Designing a minibinder against a nitrate reductase heme-binding domain

The target was the cytochrome b5 heme-binding domain of nitrate reductase [NADPH] from Phytophthora infestans.

Target sequence: LPLIFADEVAKHNSKKSCWFICRDLVYDATPFLDEHPGGATSILLCGGTDCTDEFESIHSTKAWQMLKKYCIGRCS

Starting binder: QSVEEIVDVLMKFLARVDEHDFSDPSVKRALRRLLENNGIDYEEAKKFLREVFRKFSEENPDIFLNLGNPEDREKFREFLEKELAKYMQ

In silico complex, binder last:
Amino acid sequence: LPLIFADEVAKHNSKKSCWFICRDLVYDATPFLDEHPGGATSILLCGGTDCTDEFESIHSTKAWQMLKKYCIGRCS
Amino acid sequence: QSVEEIVDVLMKFLARVDEHDFSDPSVKRALRRLLENNGIDYEEAKKFLREVFRKFSEENPDIFLNLGNPEDREKFREFLEKELAKYMQ
């Protein structure tokens, strides 16, 4: 996994490019926003930042499996 | 400003976040003005709302919140109102 600095993640805070940090891993949520009906607002508010607590509140196994495929790096 | 008035402003803010490219400088300025014209600090509001979303998720683990859905929106609004009332006390 490539290392991605938090400063770089912070640049990706919009519908056009939305990244977030969860448990020290960096996820590109942009495709999820495009394809997921209705989950966008809380993700957009924390785009470019650490959303570990927000995502750990989601208990769906499907949501966690979908999260894995969007992982693009490890935050340092 | 009453709790209800602030909740209305915050719900309008969230609808605009969902509708627009949040990174567009003109959109960001309009959103900041919406909050600040109502006496609400922009950065404080964002921090507060993220905490409300987190708490909502903890208390409603079976809901994948969609503010475009009227039922979800009303449930979240009621939750936000209760959280805001506590915050302002």
């Amino acid at each position: 996994l490539p290392l991605i600095f938090a400063d770089e993640v912070a640049k990706h805070n919009s519908k056009k490019s939305c990244w977030f940090i969860c448990r020290d891993l960096v996820y590109d949520a942009t495709p999820f926003l495009d394809e997921h009906p209705g989950g966008a607002t809380s993700i957009l508010l924390c785009g470019g930042t650490d959303c570990t607590d927000e995502f750990e509140s989601i208990h769906s196994t499907k949501a966690w499996q979908m999260l894995k495929k969007y992982c693009i790096g490890r935050c340092s | 400003q009453s709790v209800e008035e602030i909740v209305d402003v915050l719900m309008k803010f969230l609808a605009r976040v969902d509708e627009h490219d949040f990174s567009d400088p003109s959109v960001k300025r309009a959103l900041r003005r919406l909050l600040e014209n109502n006496g609400i600090d922009y950065e404080e509001a964002k921090k507060f709302l993220r905490e409300v979303f987190r708490k909502f998720s903890e208390e409603n683990p079976d809901i994948f919140l969609n503010l475009g859905n009227p039922e979800d929106r009303e449930k979240f609004r009621e939750f936000l109102e209760k959280e805001l009332a506590k915050y302002m006390q």

All structures and binding effects described here were predicted by computer, not measured in a laboratory.

Step 1. The binder loop swaps Asp21Asn and Asn66Asp were together predicted to weaken binding. They moved a negative charge from one loop to another, but neither this variant nor the starting design had a reliable pose on the target, so no contacts explained the result.

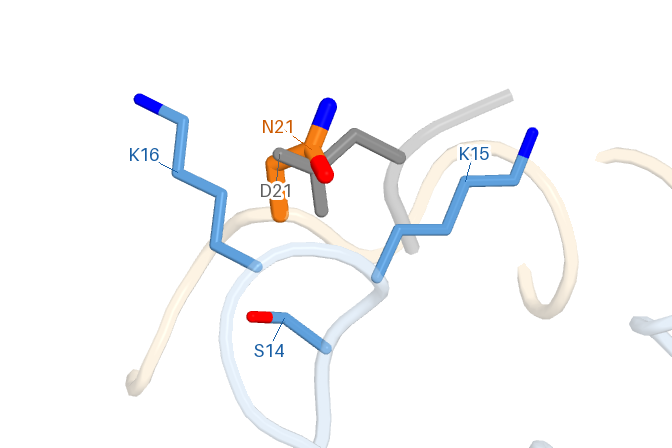
Asp21Asn is shown near target Ser14, Lys15 and Lys16, with the old side chain gray, the new one orange and target residues blue. Each close-up shows one of several predicted models, with close polar atoms joined by dashes; the discussion ignores those that don't recur across predictions.

Step 2. Phe64Lys left predicted affinity about the same. An aromatic loop residue became a flexible, positively charged one, and the binder's placement remained uncertain.

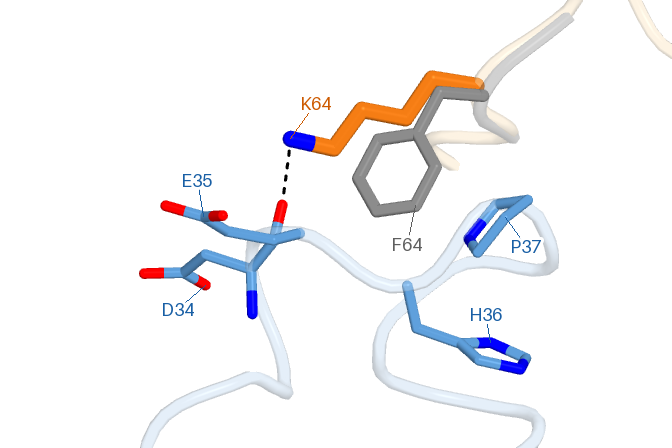
Phe64Lys is shown beside target Asp34, Glu35, His36 and Pro37, with the old binder overlaid on the new pose.

Step 3. Asp18Thr, in helix 1, made little difference to predicted affinity. A pose did emerge, with Thr18 touching target Gly38 and forming a hydrogen bond to target Thr41 and a backbone hydrogen bond to target Lys15. The starting design nevertheless remained the running best.

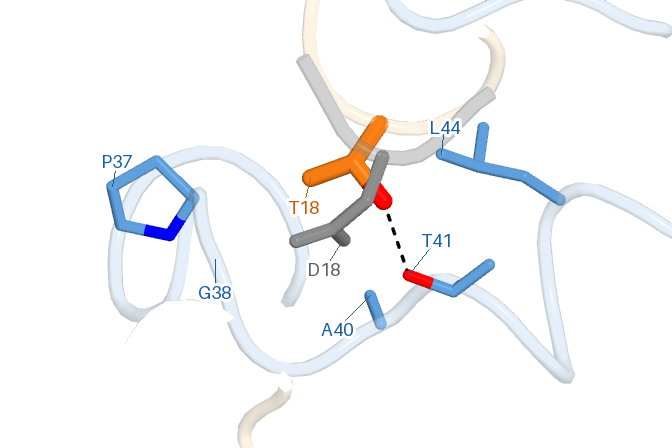
Asp18Thr is shown with target Pro37, Gly38, Ala40, Thr41 and Leu44.

Step 4. With Val17Trp in helix 1, predicted affinity decreased. The much larger side chain may have been hard to accommodate, although neither version had a dependable pose to support that explanation.

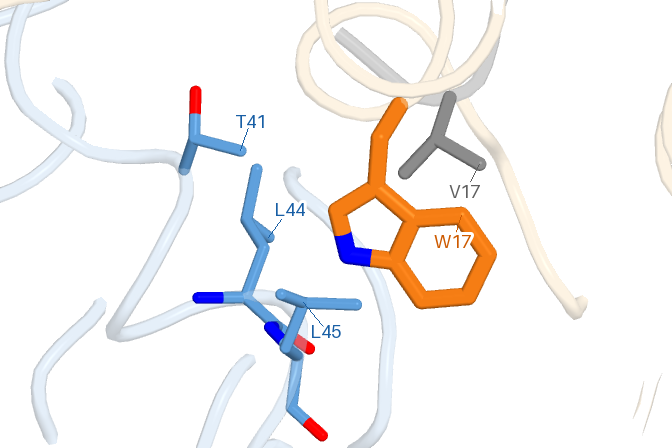
Val17Trp is shown near target Thr41, Leu44 and Leu45.

Step 5. Arg50Met, in helix 3, was predicted to strengthen binding and gave a new running best. The previously unplaced binder now had a defined pose, with Met50 against target Ser42, Leu45, Cys46 and Glu54. Flexible, nonpolar methionine probably suited the leucine and cysteine of this patch better than arginine, whose charge is costly to bury.

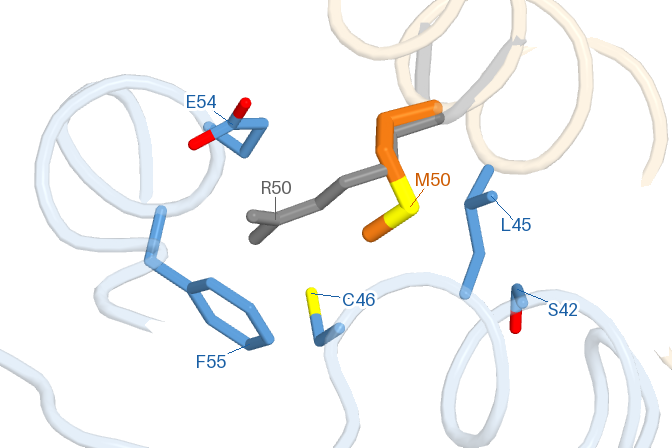
Arg50Met is shown with target Ser42, Leu45, Cys46 and Glu54, with the old binder overlaid on the new pose.

Step 6. Asp18Tyr left the modelled interaction about as strong as before and was not kept. Tyrosine retained the backbone hydrogen bond to target Lys15 and leaned against that residue, but lost aspartate's hydrogen bond and packing with target Thr41. Elsewhere, binder Asp21 gained a salt bridge to target Lys16, while binder Glu43 approached the like-charged target Glu54. The gains and losses may have cancelled.

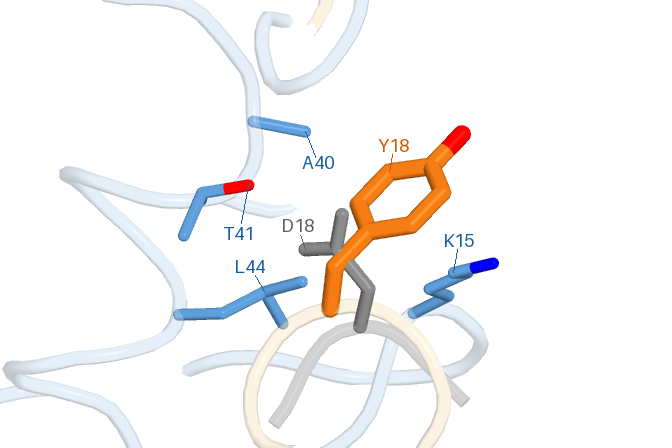
Asp18Tyr is shown among target Lys15, Ala40, Thr41 and Leu44.

Step 7. Glu51Lys, in helix 3, increased predicted affinity slightly and was carried forward. Neither side chain touched the target consistently, and binder Ser23 lost a backbone hydrogen bond to target Asn13, so the contacts did not explain the benefit of this charge reversal.

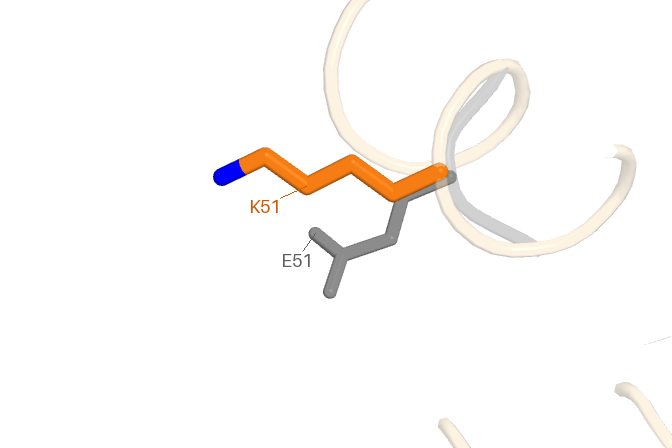
Glu51Lys is shown with no target residue close enough to draw.

Step 8. The loop swaps Phe64Lys and Leu65Pro produced no clear change in predicted affinity and were set aside. Phe64 had lain along target residues Asp34 to Pro37, whereas Lys64 hydrogen-bonded to the target's Asp34 backbone and touched its His36, Pro37 and Gly39. Pro65, which has no amide hydrogen, stayed against target Gly38 but lost leucine's backbone hydrogen bond with target Pro37. A new salt bridge from binder Asp18 to target Lys15 may have helped offset that loss.

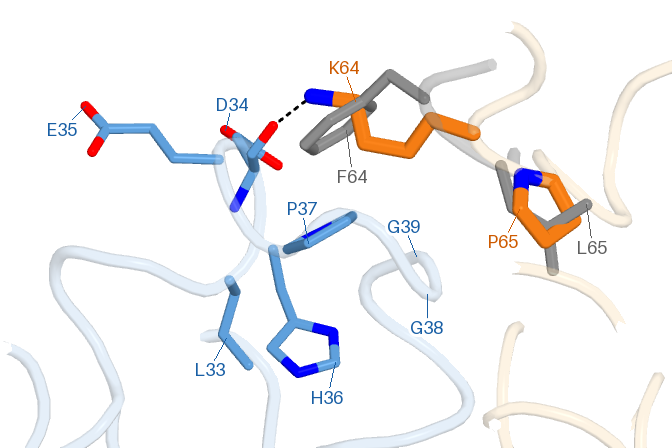
Phe64Lys and Leu65Pro are shown along target residues Leu33 to Gly39.

Step 9. Met50Arg with Phe64Lys made the modelled interaction weaker. The binder no longer had a reliable pose, where previously Met50 had rested on the target's Leu45 patch and Phe64 on its Asp34 to Pro37 stretch. The return to arginine was the likelier cause, since step 5 had isolated that position and both earlier Lys64 variants had been neutral.

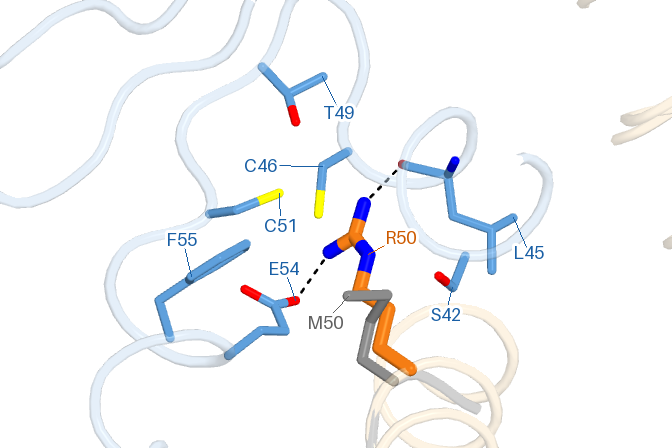
Met50Arg is shown near target Ser42, Leu45, Cys46 and Glu54.

Step 10. With Lys46Val and Phe53Thr, both in helix 3, predicted affinity was far lower. Lys46 had touched target Leu45 and hydrogen-bonded to target Thr49, while Phe53 had covered target Thr41 and Ser42. Afterwards, no trustworthy pose remained. The shorter, beta-branched replacements may have removed packing and destabilized the helix, but their separate effects were unknown.

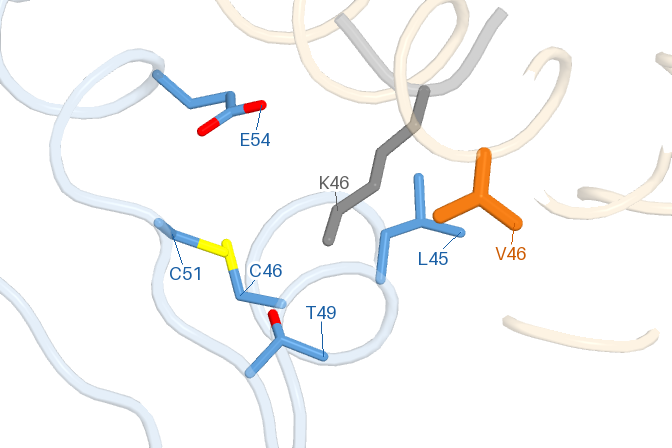
Lys46Val is shown with target Leu45, Cys46, Thr49, Cys51 and Glu54.

Step 11. The loop swaps Phe22Met and Phe64Ile raised predicted affinity, and both entered the running best. Met22 preserved phenylalanine's packing and backbone-to-backbone hydrogen bond with target Asn13, while Ile64 touched only target Glu35, a narrower footprint than the ring's. Binder Ser23 gained a hydrogen bond to the target's Lys11 backbone, and binder Asp18 settled against target Lys15 and Thr41, though binder Lys46 lost its bond to target Thr49. Smaller nonpolar side chains may have let the loops seat better, but neither swap could be credited alone.

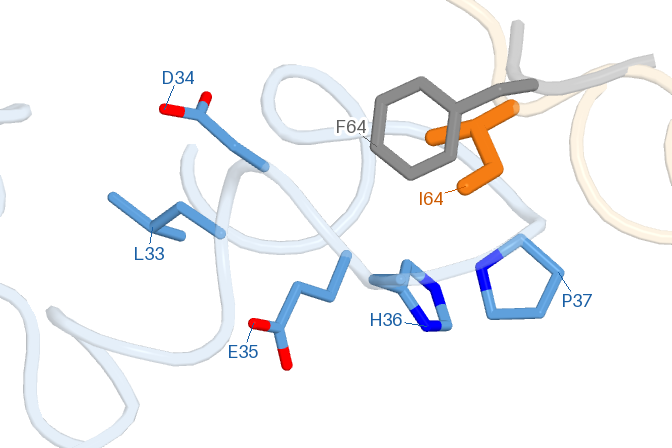
Phe64Ile is shown beside target residues Leu33 to Pro37.

Step 12. Arg54Ala in helix 3 and Leu65Val in the following loop left predicted affinity essentially level, and neither was retained. Arginine's hydrogen bond to target Ser57 gave way to alanine's contact with target Ile58, perhaps an even trade of polar for nonpolar contact. Val65 rested on target Gly38, where leucine had only grazed target residues Pro37 to Ala40.

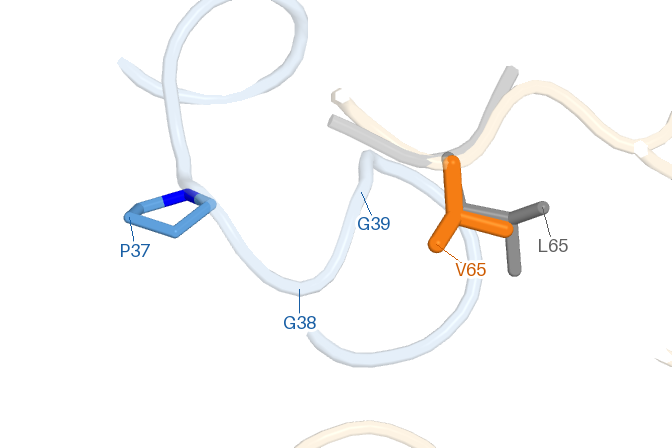
Leu65Val is shown near target Pro37, Gly38 and Gly39.

Step 13. Lys55Asn in helix 3, paired with Leu65Pro, scarcely changed predicted affinity, so the running best stood. Binder position 55 made no lasting target contact in either form, and position 65 remained peripheral. The pose shifted, however: binder Met22 lost its hold on target Asn13, while binder Asp18 and His20 gained backbone hydrogen bonds to target Lys15, possibly compensating.

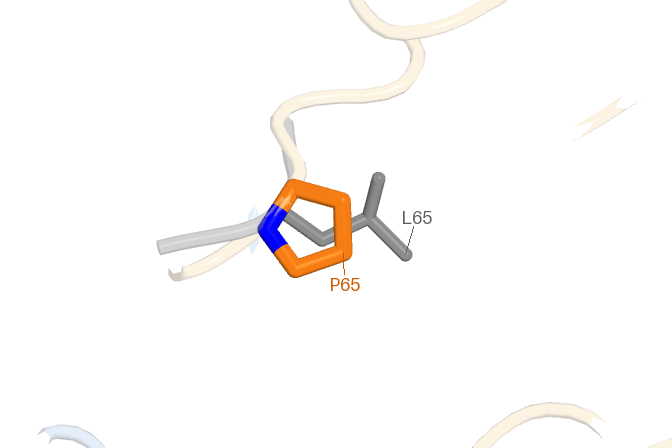
Leu65Pro is shown with the old binder overlaid on the new pose and no target residue close enough to draw.

Step 14. His20Asn in a loop and Leu31Ala in helix 2 made the modelled interaction stronger, and both were kept. Asn20, like histidine, only brushed target Asn13 and Ser14, and binder position 31 had no persistent target contact before or after. Binder Asp18, however, went from simply touching target Lys15 to forming a salt bridge with it. The benefit may therefore have been indirect, arising from either swap or both.

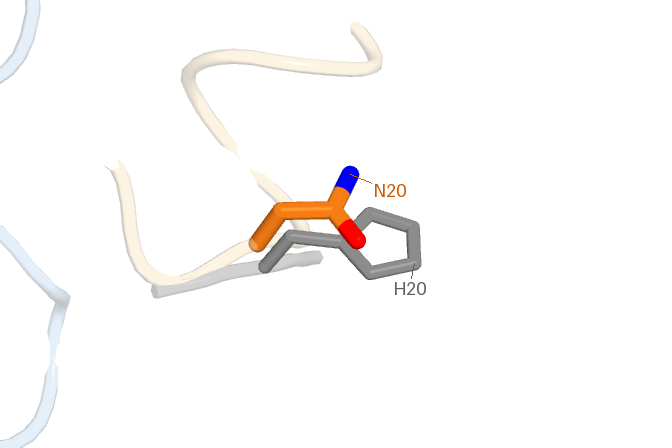
His20Asn is shown with no target residue within drawing range.

Step 15. Ser57His in helix 3, together with Leu65Pro, brought no appreciable change in predicted affinity, and the pair was dropped. Histidine touched target Pro37 as serine had, and Pro65 lay against target Gly38 and Gly39. Other contacts were traded: binder Leu14, for example, moved from target Thr41 to target Leu45.

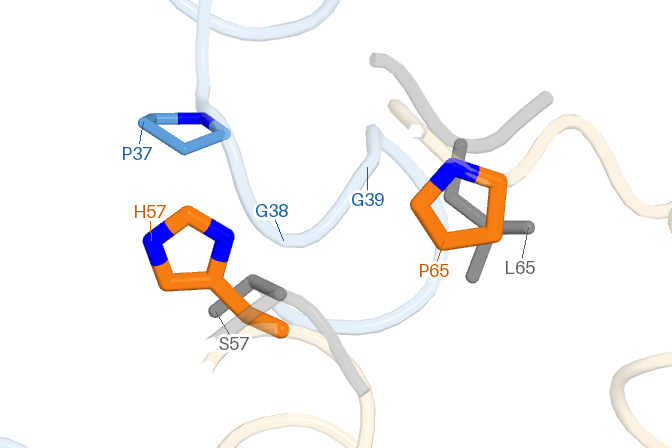
Leu65Pro and Ser57His are shown beside target Pro37, Gly38 and Gly39.

Step 16. Ser57His alone left predicted affinity near that of the running best and was not adopted. Histidine kept the contact with target Pro37 and added a hydrogen bond to its backbone. That bond may have done little more than replace one with water.

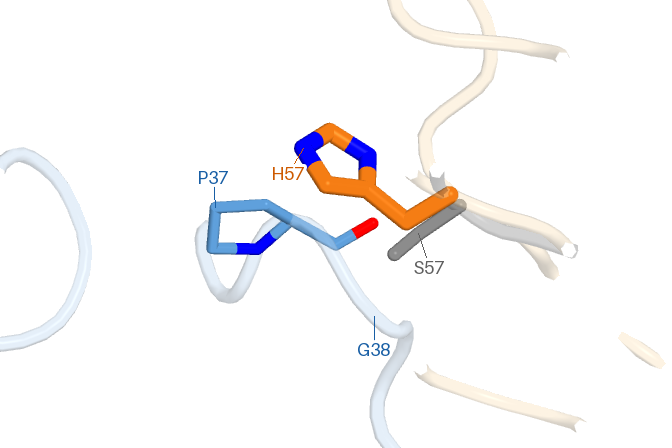
Ser57His is shown with target Pro37 and Gly38.

Step 17. Asp18Thr was predicted to weaken binding greatly. Threonine made the same contacts as in step 3, including the hydrogen bond to target Thr41, but offered only a backbone hydrogen bond in place of the salt bridge to target Lys15. The pose shifted, separating binder Asp21 and Met22 from target Ser14 and Asn13. The charge probably mattered more here because the running best now had a salt bridge to lose, which had not been seen when threonine or tyrosine replaced Asp18 earlier.

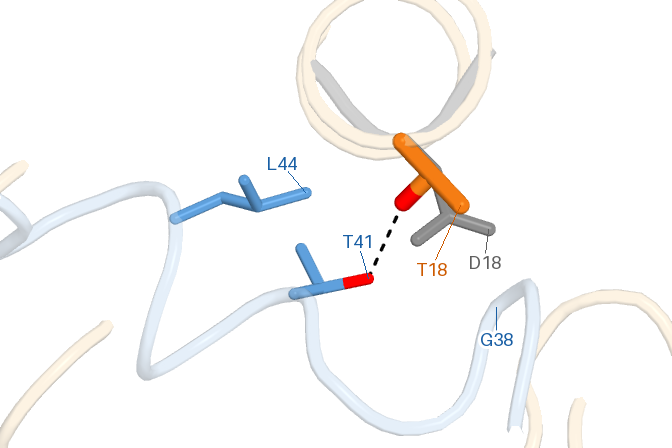
Asp18Thr is shown near target Gly38, Thr41 and Leu44, with the old binder overlaid on the new pose.

The overall best design came from step 14 and carried His20Asn, Phe22Met, Leu31Ala, Arg50Met, Glu51Lys and Phe64Ile. Its predicted affinity was far higher than the starting design's, and its interface was modelled with moderate confidence.

Final binder: QSVEEIVDVLMKFLARVDENDMSDPSVKRAARRLLENNGIDYEEAKKFLMKVFRKFSEENPDIILNLGNPEDREKFREFLEKELAKYMQ

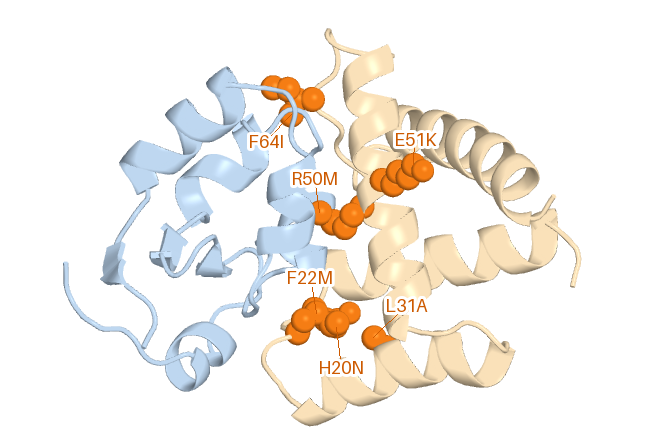
The whole final complex is shown with the target pale blue, the binder pale orange and the side chains that differ from the start as orange spheres.

The predictions favored nonpolar coverage of the target helix bearing Thr41, Ser42, Leu44 and Leu45. The binder supplied it through Phe13, Leu14 and Val17 in helix 1 and Met50 and Phe53 in helix 3, flanked by the long side chain of Lys46. Methionine rather than arginine at position 50 was the best-supported choice. Among polar contacts, the predictions favored aspartate at binder position 18 once it paired with target Lys15. The binder's Met22 and Ser23 added hydrogen bonds to the target backbone at Asn13 and Lys11, and its Arg54 added one to target His59. Nonaromatic, nonpolar residues at binder positions 22 and 64 were favored as a pair, while variants at 54, 55, 57 and 65 made little difference. The changes to avoid, according to the predictions, were arginine at 50, tryptophan at 17, threonine in place of a salt-bridged Asp18, and the combinations Lys46Val with Phe53Thr and Asp21Asn with Asn66Asp.